Nanobody substitutions against SCY1-like protein 2

The target, SCY1-like protein 2 from Geodia barretti (possibly a single domain of it): MLDALDKHIVHDHILPLLQQIPSRAPGVLMAILGIYHAVMKNKKIGMDKVLLATRILPFVVPLSVEPTLNVAQFKQFMVVIRDMLQSVETEQLTQLEQLSQMEEQTRSGVVFPPFPH

The starting nanobody: QVQLQESGGGLVQPGGSLRLSCAASGLTFSINDMGWFRQAPGKEREFVAMISRKTGSTDYADSVKGRFTISRDNGKNTVYLQMDSLKPEDTAVYYCAALRLWITAAGGINLQLSWGQGTQVTVSS

This is the structural model for those sequences.
């Protein structure tokens, strides 16, 4: 189903609907987690660092401490959360390294005007 | 299951208008969002517009913003797409779509996207 869906529909309609589900039953929580993880891993759709860091992780991390989760469910939450953090870290580091390389190229080619007297 | 029936397609001149309708029937209780996609010959199906059943919030593809308006009939599970200032580029088969989300008795989530059969819109001189 995910592969047939437009990225816009997933990001702007499906993901927000999952956050509106009022149930906090463990089965529902694990299903929400599973859908987020599947979207993140989907090559066509994916989740960028901004979506993960500002929308998804702030929702999922509090759910991981729901008292109704058993040990196995909590461990699965943490596996997925670590994978999300790894994705954010990798994308952020790649971007910062690229900006640093561009800054070095720009600094090498920049000619500052002399200070006036 | 949900059945979606489109109507209102046809042939129109550039600059003209059409109004598409889509009526949902069957297990409509679980429909969260309804909207429209389109597919031109040789192209992938693309998003056009969507409206939230709960909030009435609307969303549009950039290519149709300001020209198309999505709306719904409260209590009847019908959505409309008003298409104004039509261009030849808008020629496509338009599909109604319903995004369904519900919680199962086992505590899981079902998420389903249902499609209509499509209605042809042709914008030609």
């Amino acid at each position: 189903m995910l592969d047939a869906l437009d990225k816009h529909i997933v990001h702007d309609h499906i993901l927000p609907l999952l956050q509106q589900i009022p149930s906090r039953a463990p089965g529902v929580l694990m299903a929400i987690l599973g859908i987020y993880h599947a979207v993140m891993k989907n090559k066509k759709i994916g989740m960028d660092k901004v979506l993960l860091a500002t929308r998804i992780l702030p929702f999922v991390v509090p759910l991981s401490v729901e008292p109704t989760l058993n040990v196995a469910q909590f461990k699965q939450f943490m596996v997925v959360i670590r994978d999300m953090l790894q994705s954010v870290e990798t994308e952020q580091l790649t971007q910062l390294e690229q900006l640093s390389q561009m800054e070095e190229q720009t600094r090498s080619g920049v000619v500052f005007p002399p200070f006036p007297h | 299951q949900v059945q979606l029936q489109e109507s209102g397609g046809g042939l129109v001149q550039p600059g003209g208008s059409l109004r598409l309708s889509c009526a949902a029937s069957g297990l409509t209780f679980s429909i969260n969002d309804m909207g429209w996609f389109r597919q031109a010959p040789g192209k992938e199906r693309e998003f056009v517009a969507m409206i939230s059943r709960k909030t009435g919030s609307t969303d549009y593809a950039d290519s149709v913003k300001g020209r198309f308006t999505i709306s719904r009939d409260n209590g009847k599970n019908t959505v409309y797409l008003q298409m104004d200032s039509l261009k030849p580029e808008d020629t496509a088969v338009y599909y109604c779509a319903a995004l369904r989300l519900w919680i199962t008795a086992a505590g899981g989530i079902n998420l389903q996207l249902s499609w209509g059969q499509g209605t042809q819109v042709t914008v030609s001189s």

The site is a largely hydrophobic, helical surface that includes target H8, I9, H13, I14, L17, L18, V28, A31, I32 and I35, with M1, L5 and I21 in loops. Numbering runs sequentially along each chain and follows no antibody scheme. All structures and outcomes here are predictions, untested by experiment. Each trial modifies the current lead, initially the starting nanobody, and is compared with it.

Q: Trial 1 makes Q112L and L113S in CDR3. Binder Q112 has no steady contact, while L113 rests on target L5. What happens?

A: The variant is less likely to bind, by the model. Neither new residue holds a target contact, and binder L99 shifts from target H13 and I14 toward I9. Losing the hydrophobic contact with L5 may matter, though the substitutions are not tested separately.

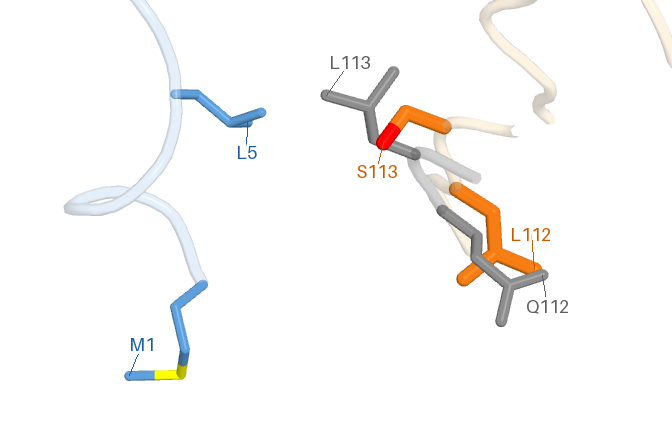
Q112L and L113S near target M1 and L5, with old side chains gray, new ones orange and target residues blue. Throughout, dashed lines are the polar contacts of just the one model drawn; the text counts only contacts that most of the models share.

Q: Binder L99, in CDR3, lies against target H13, I14 and L17. What does L99G do in trial 2?

A: It is far inferior by the score, and no reliable pose emerges. Glycine has no side chain, so it probably leaves a hollow against the helix and loosens the loop.

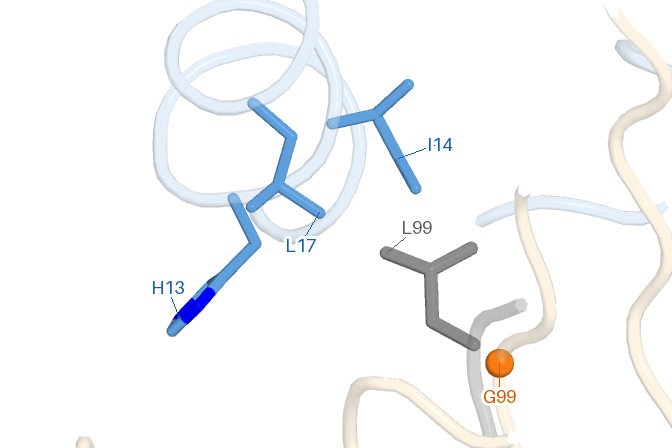
L99G with target H13, I14 and L17.

Q: Trial 3 is I109L in CDR3, where the isoleucine meets target L18, I21, V28, A31, I32 and I35. How does leucine compare?

A: The score is about level, and the current lead stays. Leucine keeps only target I21 and A31, and the backbone hydrogen bond from binder G107 to target V28 disappears. The contacts do not explain why this costs so little.

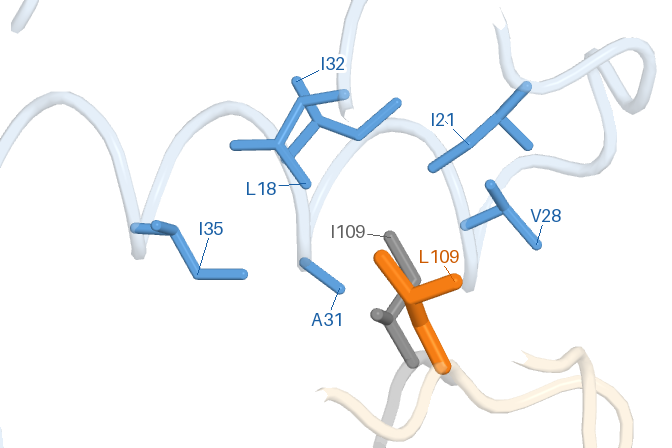
I109L with target L18, I21, V28, A31, I32 and I35.

Q: What follows from L101P in trial 4, replacing a CDR3 leucine that touches target L17 and I21?

A: By the model, binding is less likely, and the complex cannot be placed with confidence. Proline has less reach and restricts the backbone, either of which could spoil the fit.

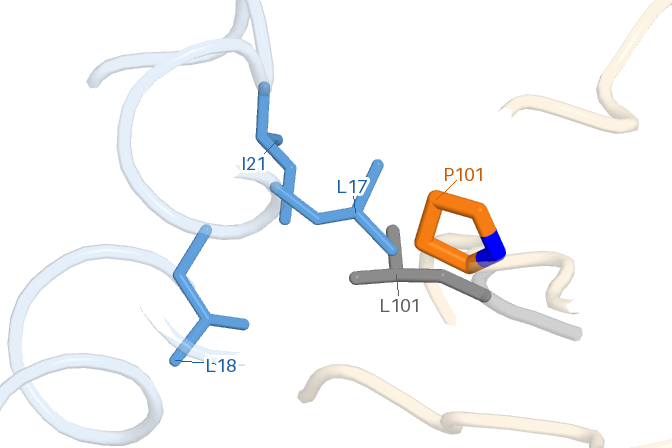
L101P with target L17, L18 and I21.

Q: Trial 5 pairs D33G in CDR1 with L99I. Binder D33 hydrogen-bonds to target H13, and L99 covers H13, I14 and L17. How does the pair fare?

A: It is inferior by the score. G33 makes no lasting contact, and I99 touches only target I14. Both positions let go of target H13, a plausible cause.

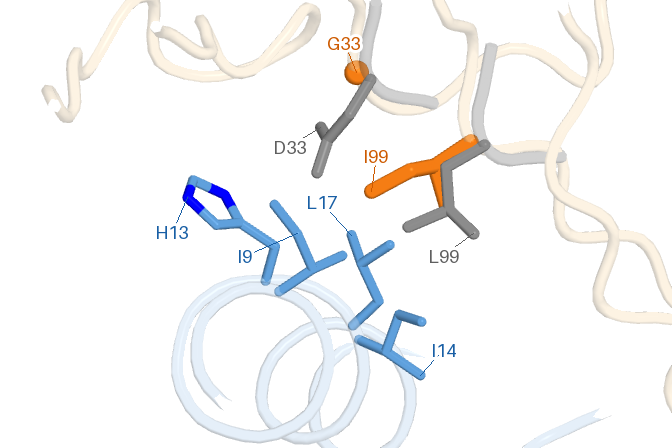
D33G and L99I with target I9, H13, I14 and L17.

Q: Trial 6 changes the same hydrogen-bonding aspartate by itself, with D33K. What is the result?

A: This design is more likely to bind, by the model, and becomes the current lead. K33 still hydrogen-bonds to target H13 and also lies along H13 and L17, although binder M50 loses target I9. Lysine's long carbon stem probably supplies packing that aspartate cannot.

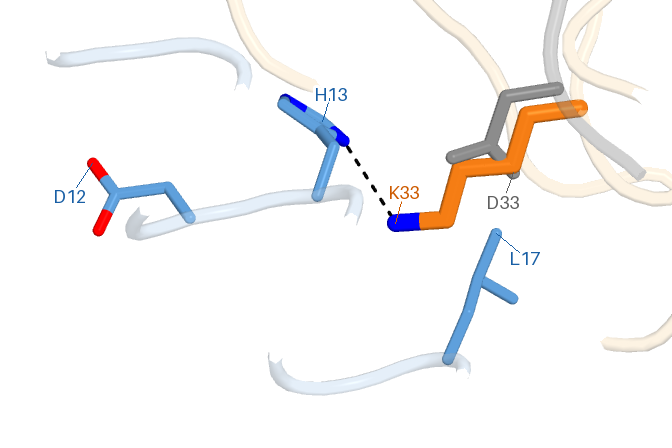
D33K with target D12, H13 and L17.

Q: In CDR3, binder G107 shares a backbone hydrogen bond with target V28, and L111 contacts target I14. What do G107P and L111S bring in trial 7?

A: The pair is inferior by the score. P107 sits against target G27 without the hydrogen bond, and S111 only grazes M1 and I14. Proline lacks a backbone NH and serine is small and polar, so either could outweigh the packing that binder L101 and I109 gain on target L18.

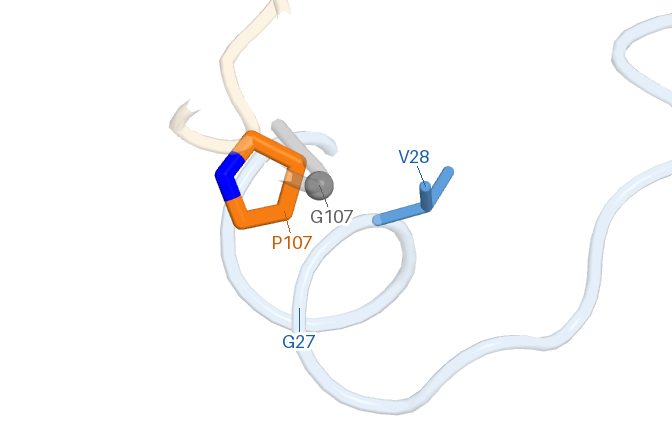
G107P with target G27 and V28.

Q: Trial 8 combines M50L in CDR2 with L99I. Binder M50 touches target H13, and L99 touches H13, I14 and L17. Where does this leave the design?

A: It is superior by the score, and both substitutions enter the current lead. L50 stays on target H13, while I99 keeps only I14. No added contact explains the gain, and neither substitution can claim it alone. Isoleucine is evidently acceptable at 99 here, which casts suspicion on D33G in trial 5.

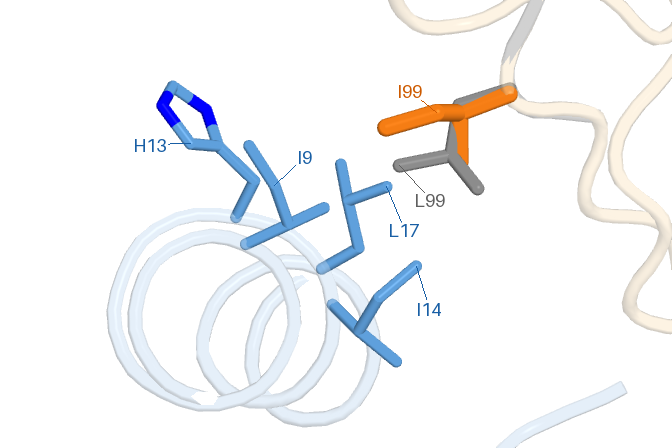
L99I with target I9, H13, I14 and L17.

Q: Binder I103 contacts target I21 and V28, while Q112 just brushes M1. What comes of the CDR3 substitutions I103V and Q112R in trial 9?

A: The model rates binding as more likely, and both are carried forward. V103 retains target V28 but leaves I21, and R112 still only brushes M1. The contacts offer no clear reason.

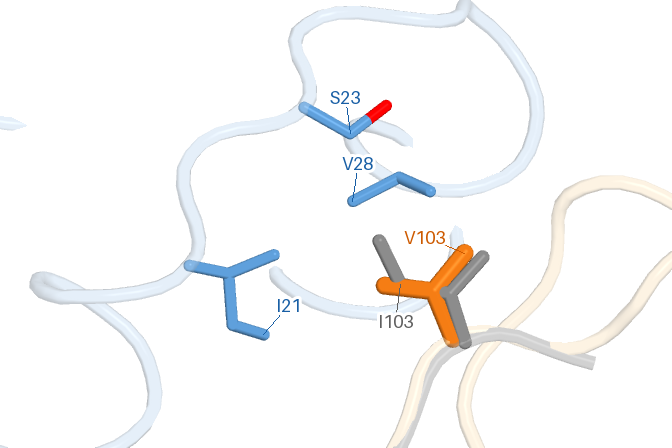
I103V with target I21, S23 and V28.

Q: Trial 10 introduces D59E in CDR2 and G107S. Binder D59 hydrogen-bonds to target H8 and H13 and lies against H13, while G107 bonds to the V28 backbone. What happens?

A: Binding is far less likely, by the model, with no dependable pose. A longer acid might fit the histidines less well, or serine might disturb the loop, but this trial cannot tell.

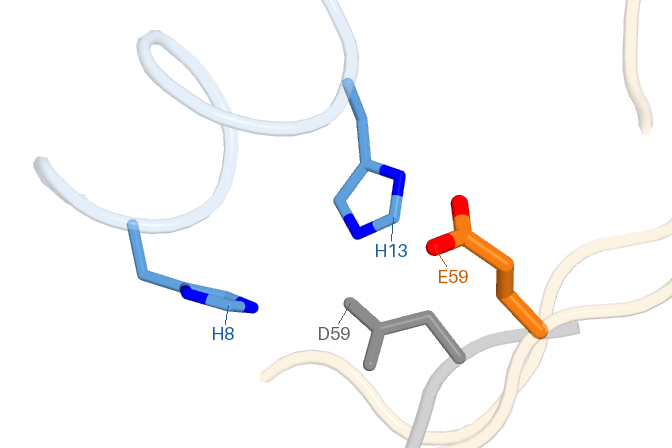
D59E with target H8 and H13.

Q: Trial 11 applies I109L to the current lead, in which I109 touches target I21, V28 and A31. How does it do in this setting?

A: It is superior by the score and is kept. L109 contacts target I21 and A31 as in trial 3, but binder G107 now retains its hydrogen bond to V28. The intervening substitutions may let leucine fit without disturbing the loop.

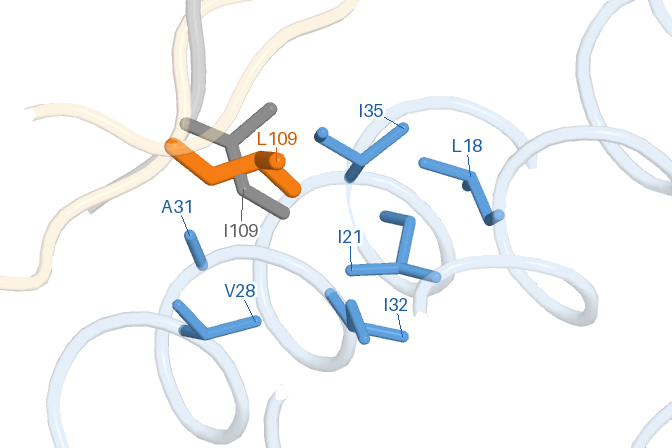
I109L with target L18, I21, V28, A31, I32 and I35.

Q: Binder L101 now spans target L17, L18 and I21, and L109 meets I21 and A31. What do L101A and L109Y do in trial 12?

A: They make binding far less likely, by the model. A101 reaches only target L17, which binder K33 loses, and Y109 lies on L18, I21 and V28. Alanine may leave a gap, or tyrosine may be too bulky and polar for this patch.

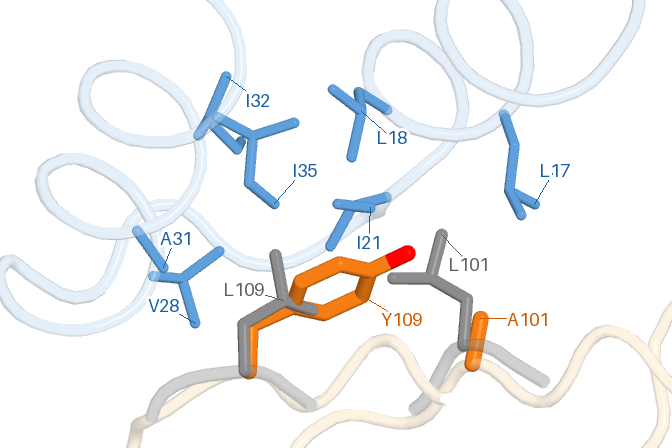
L101A and L109Y with target L17, L18, I21, V28, A31, I32 and I35.

Q: Trial 13 makes D59T and G108L. Binder D59 bonds to target H8 and H13, and G108, in CDR3, skims G27 and V28. What is the outcome?

A: The design is far inferior by the score. T59 touches target H13 but bonds to neither histidine, L108 finds no steady partner, and binder G107 loses its bond to V28. Weakened anchoring at both places is a plausible reason.

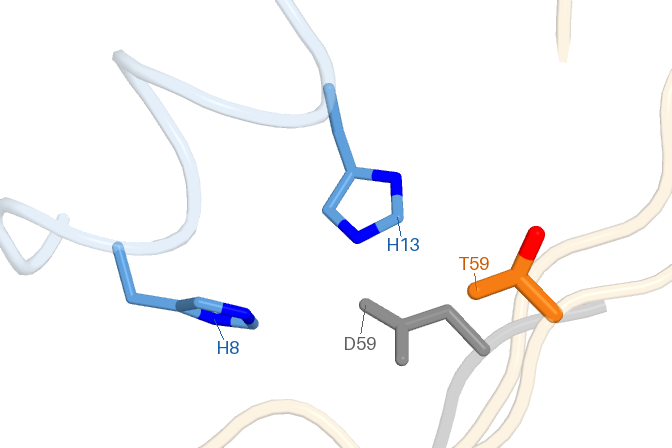
D59T with target H8 and H13.

Q: What about D59E with G107Y in trial 14, replacing the binder residues that bond to the target histidines and the V28 backbone?

A: By the model, this variant is far less likely to bind. Yet E59 bonds to both histidines, and Y107 keeps the backbone bond while adding target A25. Binder K33 loses its packing on H13 and L101 leaves L18, so the cost may lie in the surrounding fit.

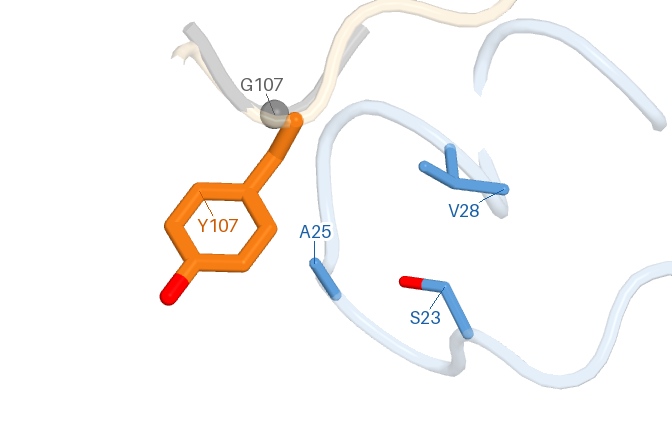
G107Y with target S23, A25 and V28.

Q: Trial 15 tries L109F and L113I. Binder L109 contacts target I21 and A31, and L113 contacts M1 and L5. How do they compare?

A: The result is inferior by the score. I113 keeps the same partners, and F109 spreads over target L18, I21, V28, A31, I32 and I35. However, binder L101 leaves L18, and both V103 and G107 lose V28, suggesting that the ring displaces its neighbors.

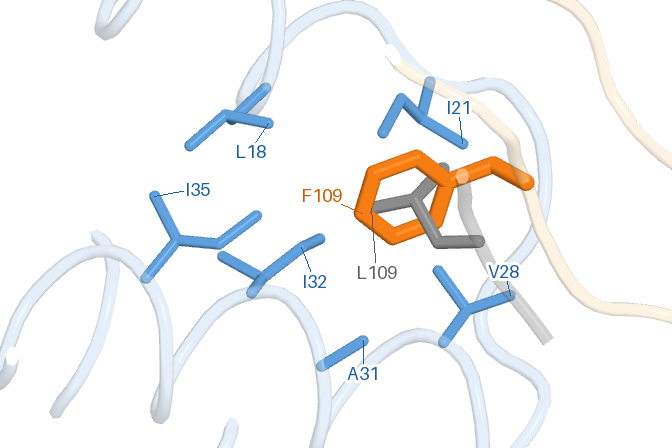
L109F with target L18, I21, V28, A31, I32 and I35.

Q: In trial 16, G107M alone replaces the glycine bonded to target V28. What follows?

A: Binding becomes less likely, by the model. M107 has no stable contact, binder L101 loses target L18, and L111 loses I35. Glycine's small size or backbone freedom probably suits this loop, consistent with the other variants at 107.

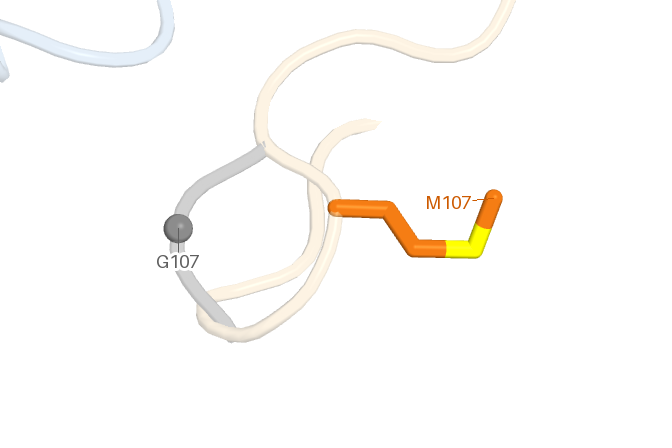
G107M, with the old binder laid onto the new pose and no target residue near enough to draw.

Q: Trial 17 makes V103Y and G108L, where binder V103 rests on target V28 and G108 skims G27 and V28. What do larger side chains do?

A: They are far inferior by the score. Y103 only grazes target P22, L108 holds no contact, and binder G107 loses its backbone bond. That bond also vanishes with G108L in trial 13, hinting that leucine distorts the loop, though it is never tested alone.

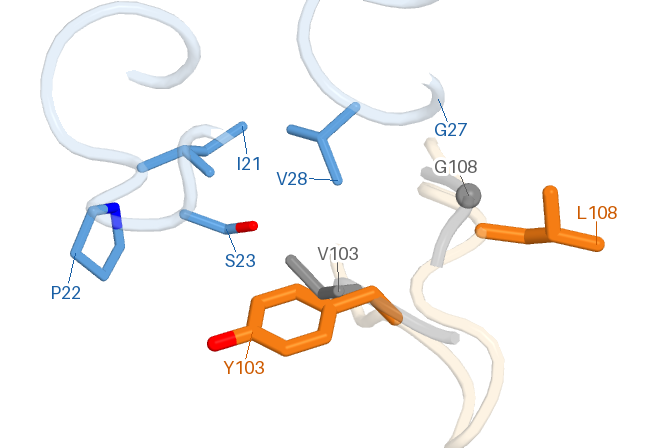
V103Y and G108L with target I21, P22, S23, G27 and V28.

The best design is the lead from trial 11, carrying D33K, M50L, L99I, I103V, I109L and Q112R. It is far superior to the start by the score, and its interface is predicted with confidence.

Its sequence: QVQLQESGGGLVQPGGSLRLSCAASGLTFSINKMGWFRQAPGKEREFVALISRKTGSTDYADSVKGRFTISRDNGKNTVYLQMDSLKPEDTAVYYCAAIRLWVTAAGGLNLRLSWGQGTQVTVSS

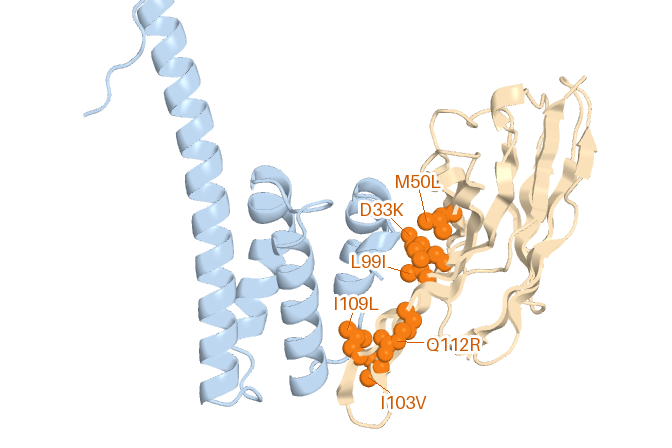
The final complex, with the target pale blue, the binder pale orange and substituted side chains as orange spheres.

For this target, the predictions favor polar partners for the histidines amid hydrophobic packing. Lysine at binder 33 bonds to target H13 and reaches L17, while aspartate at 59 bonds to H8 and H13. Binder L50 and the unvaried framework residues F37 and F47 pack around target L5, H8, I9 and H13.

In CDR3, the predictions favor moderate aliphatic side chains: I99 on target I14, L101 on L17, L18 and I21, V103 on V28, L109 on I21 and A31, and L111 and L113 toward M1, L5, I14 and I35. They also favor glycine at binder 107, with its backbone bond to target V28, and at 108.

The changes to avoid are glycine at 99, proline at 101 and methionine at 107. On the weaker evidence of paired substitutions, the predictions also disfavor replacing D59, enlarging 108, aromatic rings at 103 or 109, and small residues at 33, 101, 111 or 113.